User: Which surface of the target does the binder cover? The target is a TIR domain-containing protein from Rotaria, possibly just one domain of it, and the binder is a nanobody.

Target: MLQQQQQKHVMLSYEWQVQKLVLSIYDYLVEKQVPVWMDIKAGIPSDNLYEGIAEAVENSSCFVCFMTPDYQESDFCKQELQYAKQCNIPIIPLKLEENWSPTSWLGNEL

Starting nanobody: QVQLVESGGGLVQVGGSLRLSCVVSGSVSRLYYMGWYRQAPGKRREMVADIQDQGIAIYAGSVKGRFTISRDNAKKTSYLQMNNVKPEDTGVYYCRLLSYDDYWGQGTQVTVSS

Predicted complex (target, then binder):
Amino acid sequence: MLQQQQQKHVMLSYEWQVQKLVLSIYDYLVEKQVPVWMDIKAGIPSDNLYEGIAEAVENSSCFVCFMTPDYQESDFCKQELQYAKQCNIPIIPLKLEENWSPTSWLGNEL
Amino acid sequence: QVQLVESGGGLVQVGGSLRLSCVVSGSVSRLYYMGWYRQAPGKRREMVADIQDQGIAIYAGSVKGRFTISRDNAKKTSYLQMNNVKPEDTGVYYCRLLSYDDYWGQGTQVTVSS
């Protein structure tokens, strides 16, 4: 019974202001030998972003969103999460602020 | 001082192959992502391939199946193997390193001729 399985990665979706925290989580997951992809924000032209993002989302085993008010305000993060839902990727919401709760589009996705 | 030096660019015939190399020099604590990006005249720089430190790679749809990115962490080097090249692959190819900071090479020209 031979399975041809491609190992899918955990995708880390975040708004750039928490990148240092997300990098520390990335390091932890790599140390535990968990396949992980971190959503790189800098240096990529917006009109070509969809191709790279689409492949990263499609190859995900789960999609971890690091929820902050800035995440909720980001059109880019919204597009990533909505595409992950379209692909039926399991969503793991991580709330990063104690006295804030997601509303609007982000609240509806939970 | 971190520097990225590309090599291997040049002229290649349609359907041919070319291998690009990028060596990272200087003190860098982590090499999280190494990537290749390209820019054709009059166009924006676009992602070609990215590879993270576990060896997981992602490709632009236009190059998937033809190009392969790899890395040698001991040599702080990334490679882009370009096979079955097409005229639309012509452009300046830049290597990228994500450490704690974002670093770019100066670029190497690839020209695909008939």
């Amino acid at each position: 019974m031979l399975q041809q399985q491609q190992q899918k990665h955990v995708m880390l979706s975040y708004e750039w202001q928490v990148q240092k925290l997300v990098l520390s989580i990335y390091d932890y997951l790599v140390e535990k030998q968990v396949p992980v992809w971190m959503d790189i924000k800098a240096g990529i032209p917006s009109d070509n972003l969809y191709e790279g993002i689409a492949e990263a989302v499609e190859n995900s085993s789960c999609f971890v969103c690091f929820m902050t008010p800035d995440y909720q305000e980001s059109d880019f993060c919204k597009q990533e999460l909505q595409y992950a839902k379209q692909c039926n990727i399991p969503i793991i919401p991580l709330k990063l602020e104690e006295n804030w709760s997601p509303t609007s589009w982000l609240g509806n996705e939970l | 001082q971190v520097q990225l030096v590309e090599s291997g660019g040049g002229l290649v015939q349609v359907g041919g192959s070319l291998r690009l190399s990028c060596v990272v020099s200087g003190s860098v604590s982590r090499l999280y992502y190494m990537g290749w990006y390209r820019q054709a005249p009059g166009k924006r720089r676009e992602m070609v391939a990215d590879i993270q430190d576990q060896g997981i790679a992602i490709y632009a749809g236009s190059v998937k199946g033809r190009f392969t990115i790899s890395r040698d962490n001991a040599k702080k080097t990334s490679y882009l193997q370009m096979n079955n090249v097409k005229p639309e692959d012509t452009g300046v190819y830049y290597c990228r390193l994500l450490s704690y900071d974002d670093y770019w090479g100066q670029g190497t020209q690839v020209t695909v001729s008939s």

Reply: It covers a helix face running from target Leu23 to Val30, a strand containing Val36 and Trp37, a loop around Ile40, and a second helix around Glu55. Numbering is sequential along each chain, with no antibody scheme. Every structure and effect on binding here comes from computed predictions, not measurements.

User: How does Y33L compare with the starting design in predicted affinity?

Reply: It matches it closely and is not kept. Tyr33, in CDR1, lies against target Tyr26, Trp37, Met38 and Ile40 and hydrogen-bonds to the Met38 backbone. Leucine retains only Ile40, and binder Asp50 and Ile56 also lose contacts. Binder Gln52 switches its backbone hydrogen bond from target Val36 to Met38, which may partly compensate.

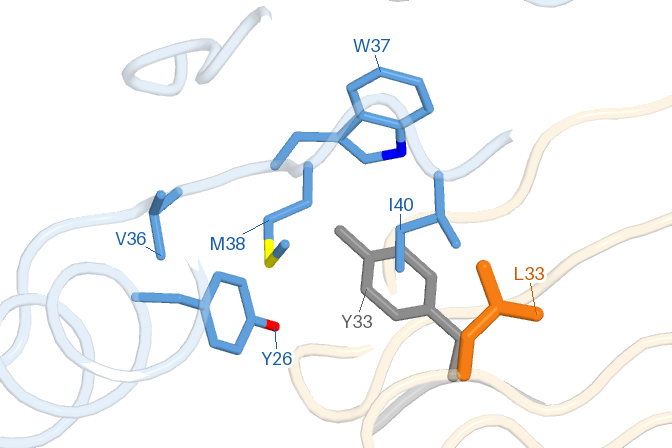
Y33L near target Tyr26, Trp37, Met38 and Ile40, with the old side chain gray, the new one orange and target residues blue. Each close-up shows one of several predicted models, with close polar atoms joined by dashes; a bond that most other predictions lack is treated as absent in the text.

User: For Y33G/Q54H/D102E, which way does predicted binding move?

Reply: Sharply downward, with no reliable placement of the binder. Glycine removes the Tyr33 side chain. Histidine replaces CDR2's Gln54, which touches target Val30 and hydrogen-bonds to the Val34 and Val36 backbone. Asp102, in CDR3, only grazes the target. No single substitution can be blamed.

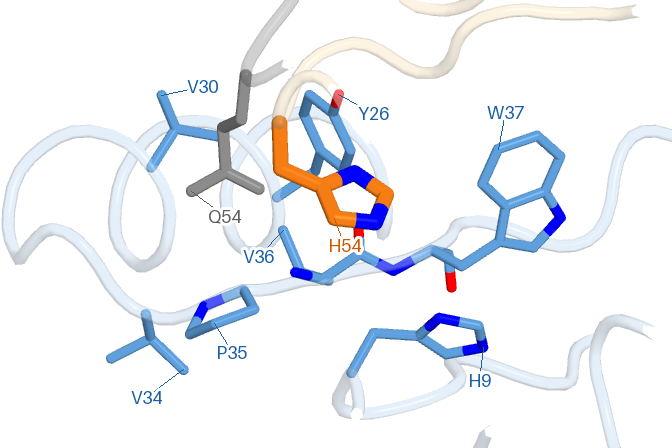
Q54H, overlaid on the earlier pose, near target Val30, Val34 and Val36.

User: Is Q52N/D53E/A57T predicted to bind less well than the best design so far?

Reply: Yes, far less well, and its position is uncertain. All three are in CDR2. Gln52 bonds to the target's Val36 backbone and touches Trp37, Asp53 hydrogen-bonds to target Tyr26, and Ala57 is marginal. Changing side-chain length can misalign hydrogen bonds, but these effects cannot be separated.

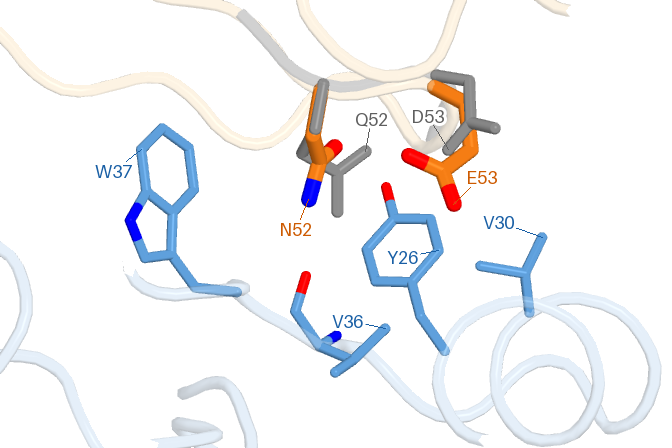
D53E and Q52N, overlaid on the earlier pose, near target Tyr26, Val36 and Trp37.

User: After Y33F/D53E/Q54R, is the binder expected to attach better?

Reply: No, much less well, and no dependable complex emerges. Position 33 loses its hydroxyl, the acid facing target Tyr26 lengthens, and a positive charge arrives beside target Val30. D53E is shared with the previous step, which makes it suspect without isolating it.

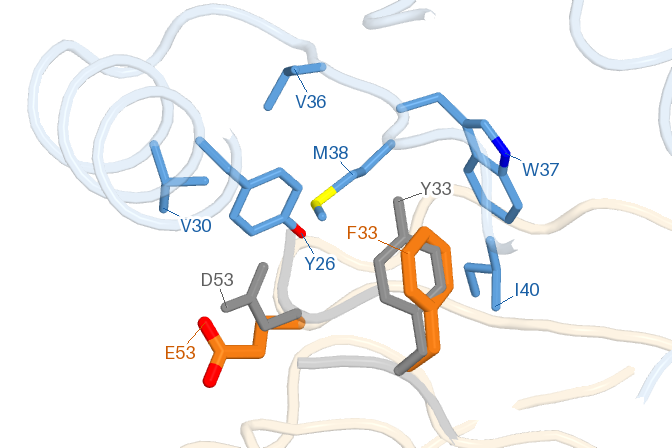
Y33F and D53E, overlaid on the earlier pose, near target Tyr26, Trp37 and Met38.

User: How does Q52F compare with the best design so far?

Reply: Its predicted affinity falls far short, and the docking is unresolved. Phenylalanine cannot replace glutamine's hydrogen bond to the target's Val36 backbone, and its ring may crowd Trp37. A slim polar side chain probably suits this spot.

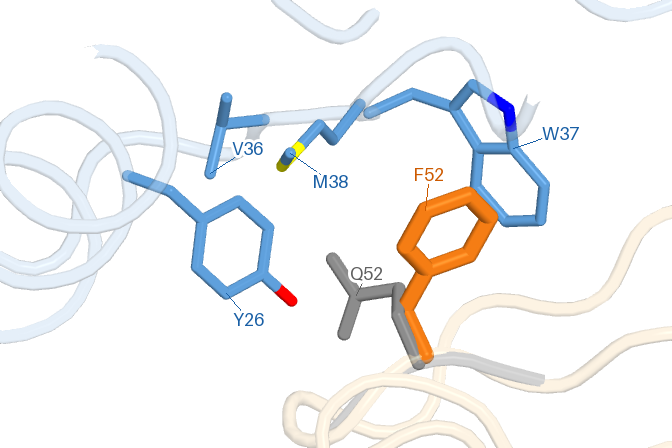
Q52F, overlaid on the earlier pose, near target Val36 and Trp37.

User: What direction does the prediction take with I58E?

Reply: Downward: binding deteriorates, and the arrangement becomes uncertain. Ile58, in CDR2, nestles between target Trp37 and the helix residues Gly52, Glu55 and Ala56. Glutamate probably suffers from placing a charge on a largely nonpolar patch, next to another acid.

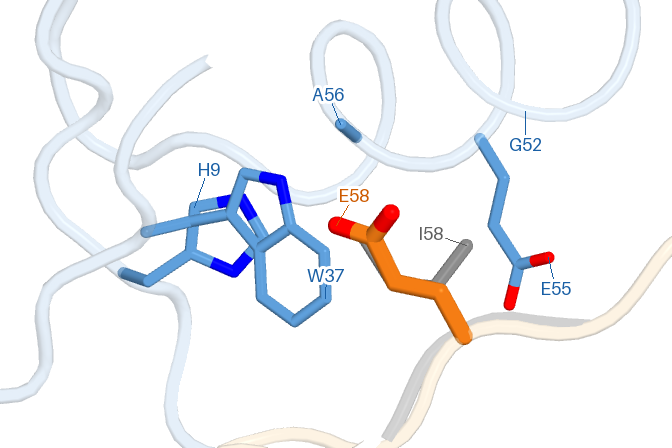
I58E, overlaid on the earlier pose, near target Trp37, Gly52, Glu55 and Ala56.

User: Does Y33K weaken predicted binding?

Reply: Yes, greatly, leaving no trustworthy binding mode. Lysine brings a charge to the hydrophobic site that tyrosine occupies beside target Trp37 and Ile40. Since leucine is tolerated, the charge is a likelier cause than the missing ring.

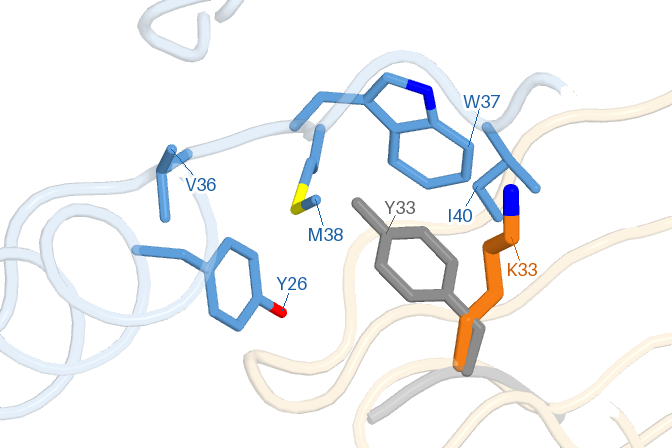
Y33K, overlaid on the earlier pose, near target Trp37, Met38 and Ile40.

User: Does Y33H make the modelled attachment stronger?

Reply: No, far weaker, again without a clear placement. Histidine offers a ring and can form hydrogen bonds, but it is shorter and more polar than tyrosine. The site by target Trp37 and Ile40 seems to value hydrophobicity over aromaticity.

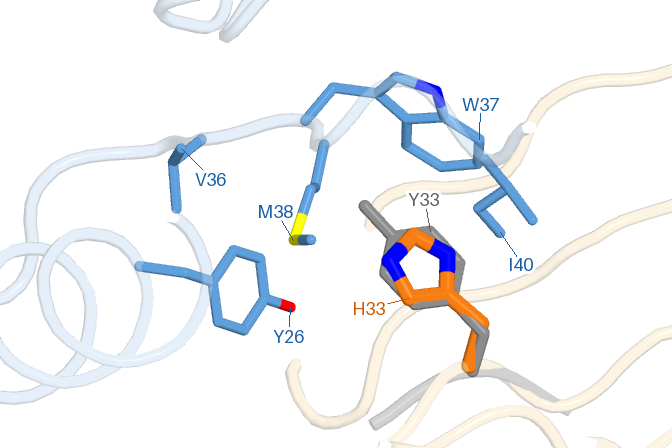
Y33H, overlaid on the earlier pose, near target Tyr26, Trp37 and Ile40.

User: Where does Y32W stand against the best design so far?

Reply: Far below it in predicted affinity, with its orientation in doubt. Tyr32, in CDR1, rests along target Leu23, Tyr26 and Asp27 and hydrogen-bonds to Asp27. Tryptophan is bulkier and holds its donor elsewhere, so it may spoil both the fit and the bond.

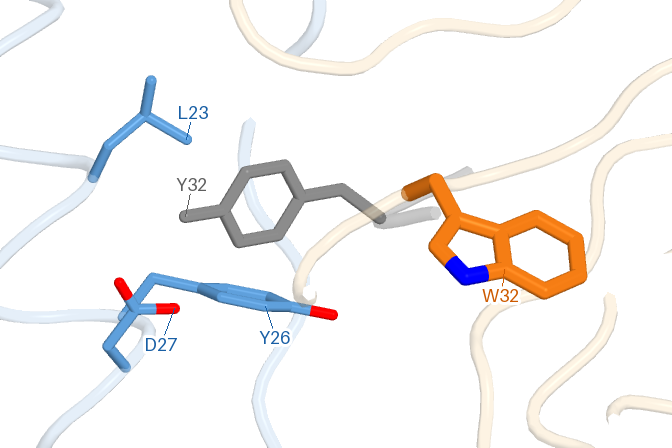
Y32W, overlaid on the earlier pose, near target Leu23, Tyr26 and Asp27.

User: Which way does L98F shift predicted binding?

Reply: Strongly upward, so this becomes the best design so far. Leu98, in CDR3, touches target Ile40. Phenylalanine keeps that contact and also reaches Leu23, bridging the target's loop and helix. Covering more nonpolar surface plausibly outweighs the faded contact between binder Asp50 and target Trp37.

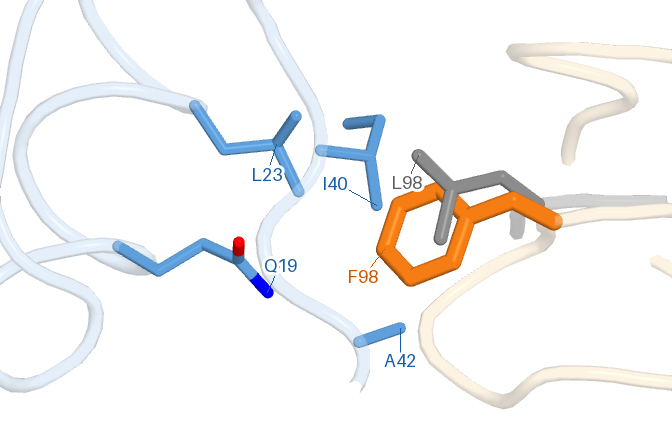
L98F near target Leu23 and Ile40.

User: Added to that design, is D53M/Y59R/F98Y expected to bind less well?

Reply: Yes, much less well, with no settled position. Methionine gives up Asp53's hydrogen bond to target Tyr26, and tyrosine adds a polar hydroxyl near target Leu23 and Ile40. CDR2's Tyr59 bonds to target Glu55 through its backbone, which arginine could preserve. Their individual shares are unknown.

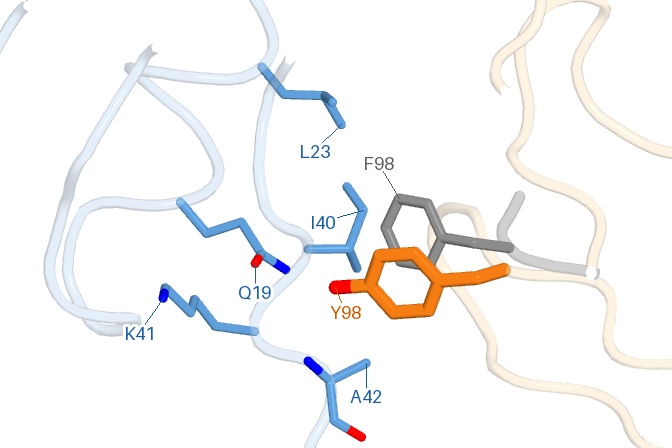
F98Y, overlaid on the earlier pose, near target Leu23 and Ile40.

User: Does Y32K/D50E/I58V improve the predicted attachment?

Reply: No, it is far poorer, and the complex is ill-defined. Lysine could pair with target Asp27 but lacks Tyr32's broad face against the helix. Valine shortens position 58 beside target Trp37, while CDR2's Asp50 is only just in contact. Lost packing is plausible, though nothing is isolated.

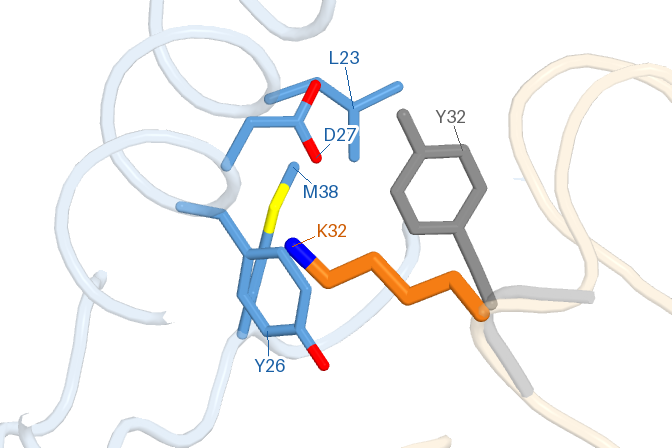
Y32K, overlaid on the earlier pose, near target Leu23, Tyr26 and Asp27.

User: How does Q52L/R96Q/F98M compare?

Reply: It is predicted to fall well short, and cannot be placed reliably. Leucine removes the hydrogen bond to the target's Val36 backbone, and flexible methionine replaces the ring spanning target Leu23 and Ile40. CDR3's Arg96 only brushes the target loop in this design. Any of them could contribute.

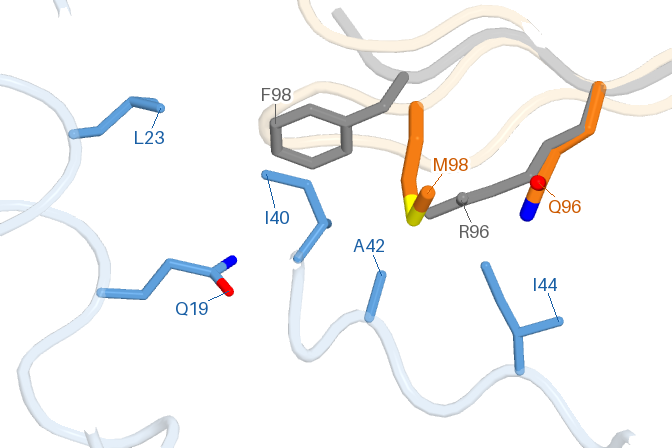
F98M and R96Q, overlaid on the earlier pose, near target Leu23, Ile40 and Ala42.

User: For I56F, what is the direction of the predicted change?

Reply: Downward. Ile56, in CDR2, sits against target His9, Pro35 and Trp37. Phenylalanine keeps His9 and Trp37 and reaches target Ala56 and Asn59, but leaves Pro35, while binder Tyr33 loses target Tyr26. The new contacts apparently do not repay the disturbed fit.

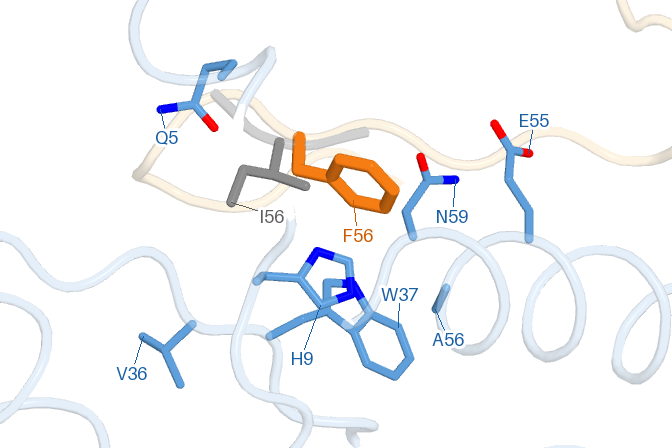
I56F near target His9, Trp37, Ala56 and Asn59.

User: Is Y59N predicted to bind less well than the best design so far?

Reply: No, about as well, and it is not kept. The hydrogen bond to target Glu55 comes from the binder's backbone and survives, which probably explains the tolerance. Binder Asp50 regains its contact with target Trp37, without evident benefit.

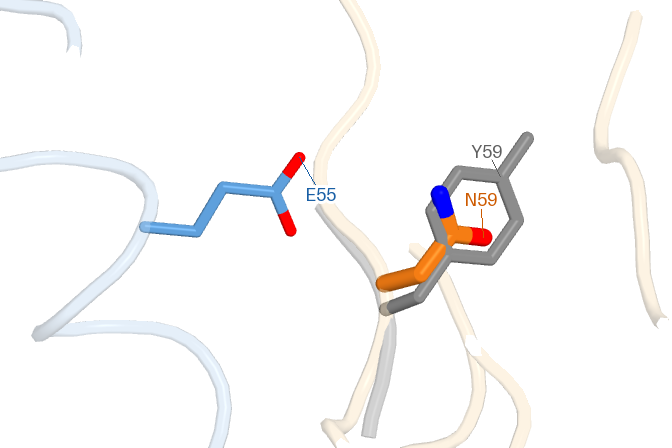
Y59N beside target Glu55.

User: After A57G, does the binder attach better in the prediction?

Reply: No, far less well. Ala57 only skims target Trp37 and Glu55, and glycine makes no lasting contact. Yet the binder shifts: its Tyr33 loses target Tyr26 and Trp37, and its Gln52 loses the bond to Val36. Glycine's flexibility may loosen the shape that positions those residues.

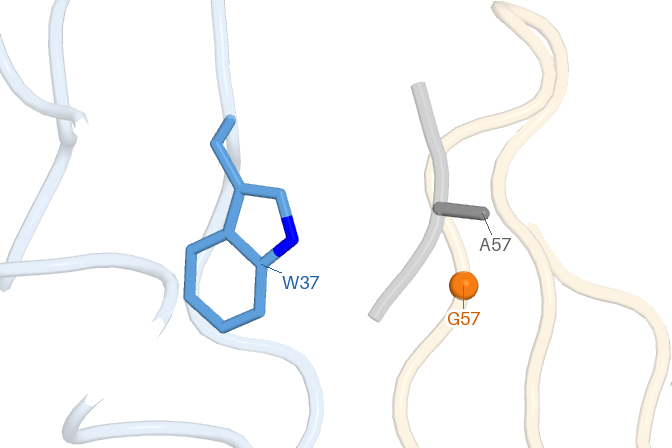
A57G near target Trp37.

User: How does Y32R/Q52M/Q54D fare against the best design so far?

Reply: Its predicted affinity is much lower, with no convincing arrangement. Arginine replaces the ring along the target helix, methionine gives up the amide bond to the target's Val36 backbone, and aspartate puts a charge near target Val30. The damage cannot be apportioned.

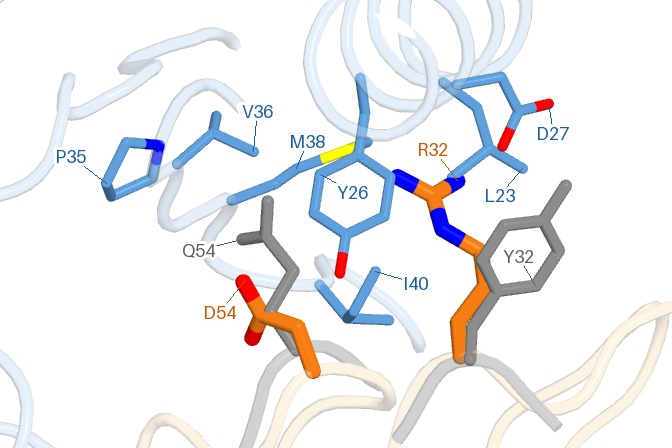
Y32R and Q54D, overlaid on the earlier pose, near target Tyr26, Asp27, Pro35 and Val36.

User: Which way does predicted binding go with Y33L/Q52N/Q54F?

Reply: Upward, making it the best design so far. Leu33 touches target Trp37 and Ile40, giving up Tyr26 and the Met38 bond. Asn52 preserves the Val36 backbone bond and the Trp37 contact. Phe54 trades glutamine's backbone bonds for packing against target Val30, Gln33, Val34 and Pro35. Elsewhere, binder Tyr37 reaches target Ala42, Ile56 reaches Val36, and Arg96 bonds to the Ile40 backbone.

Covering that largely nonpolar patch may help, but the gain belongs to the combination. Y33L alone is neutral on the starting design, and Q52N also appears in a much weaker variant.

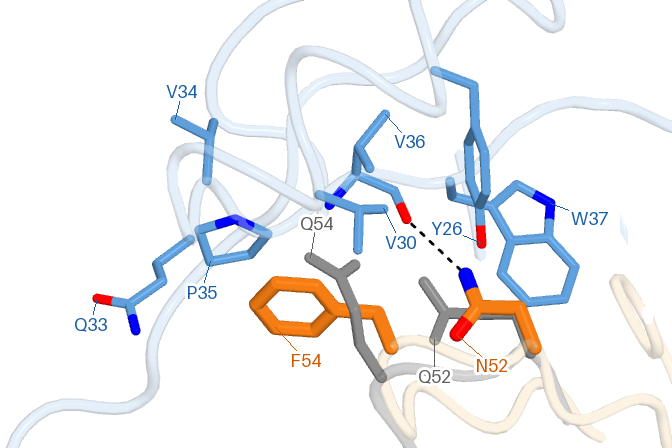
Q54F and Q52N near target Val30, Gln33, Val34, Pro35, Val36 and Trp37.

User: Which design is best overall?

Reply: The one carrying Y33L/Q52N/Q54F/L98F. It is predicted to bind far better than the start, with a confidently modelled interface.

Final nanobody: QVQLVESGGGLVQVGGSLRLSCVVSGSVSRLYLMGWYRQAPGKRREMVADINDFGIAIYAGSVKGRFTISRDNAKKTSYLQMNNVKPEDTGVYYCRLFSYDDYWGQGTQVTVSS

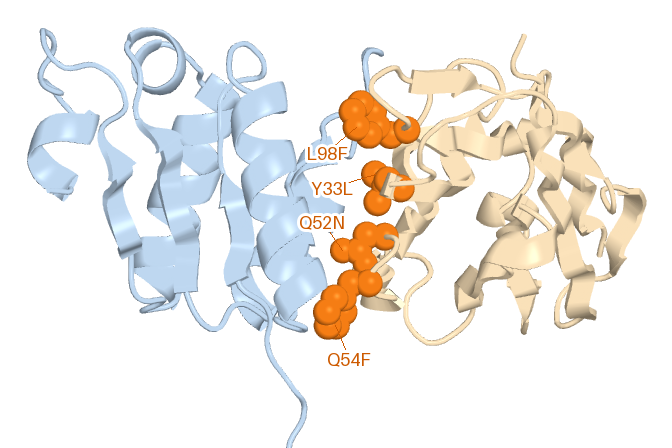
The whole final complex, with the target pale blue, the binder pale orange and side chains that differ from the start as orange spheres.

User: What does this target want from a binder?

Reply: The predictions favor hydrophobic coverage with well-placed polar contacts. Phenylalanine at binder position 98, spanning target Leu23 and Ile40, is the clearest single gain. Leucine or tyrosine suits position 33, and isoleucines at 56 and 58 fit around target Trp37. Phenylalanine at 54 covers the Val30 patch, at least alongside Leu33 and Asn52.

For polar contacts, they favor an amide at 52 for the target's Val36 backbone and Tyr32 for target Asp27. The best design also retains Asp53 against target Tyr26, and salt bridges from binder Arg30 to Asp27 and binder Lys64 to Glu55, though none of these is tested alone. Position 59 accepts tyrosine or asparagine.

They disfavor lysine or histidine at 33, glutamate at 58, tryptophan at 32, phenylalanine at 52 or 56, and glycine at 57, where a residue that hardly meets the target still seems to hold its neighbours in place.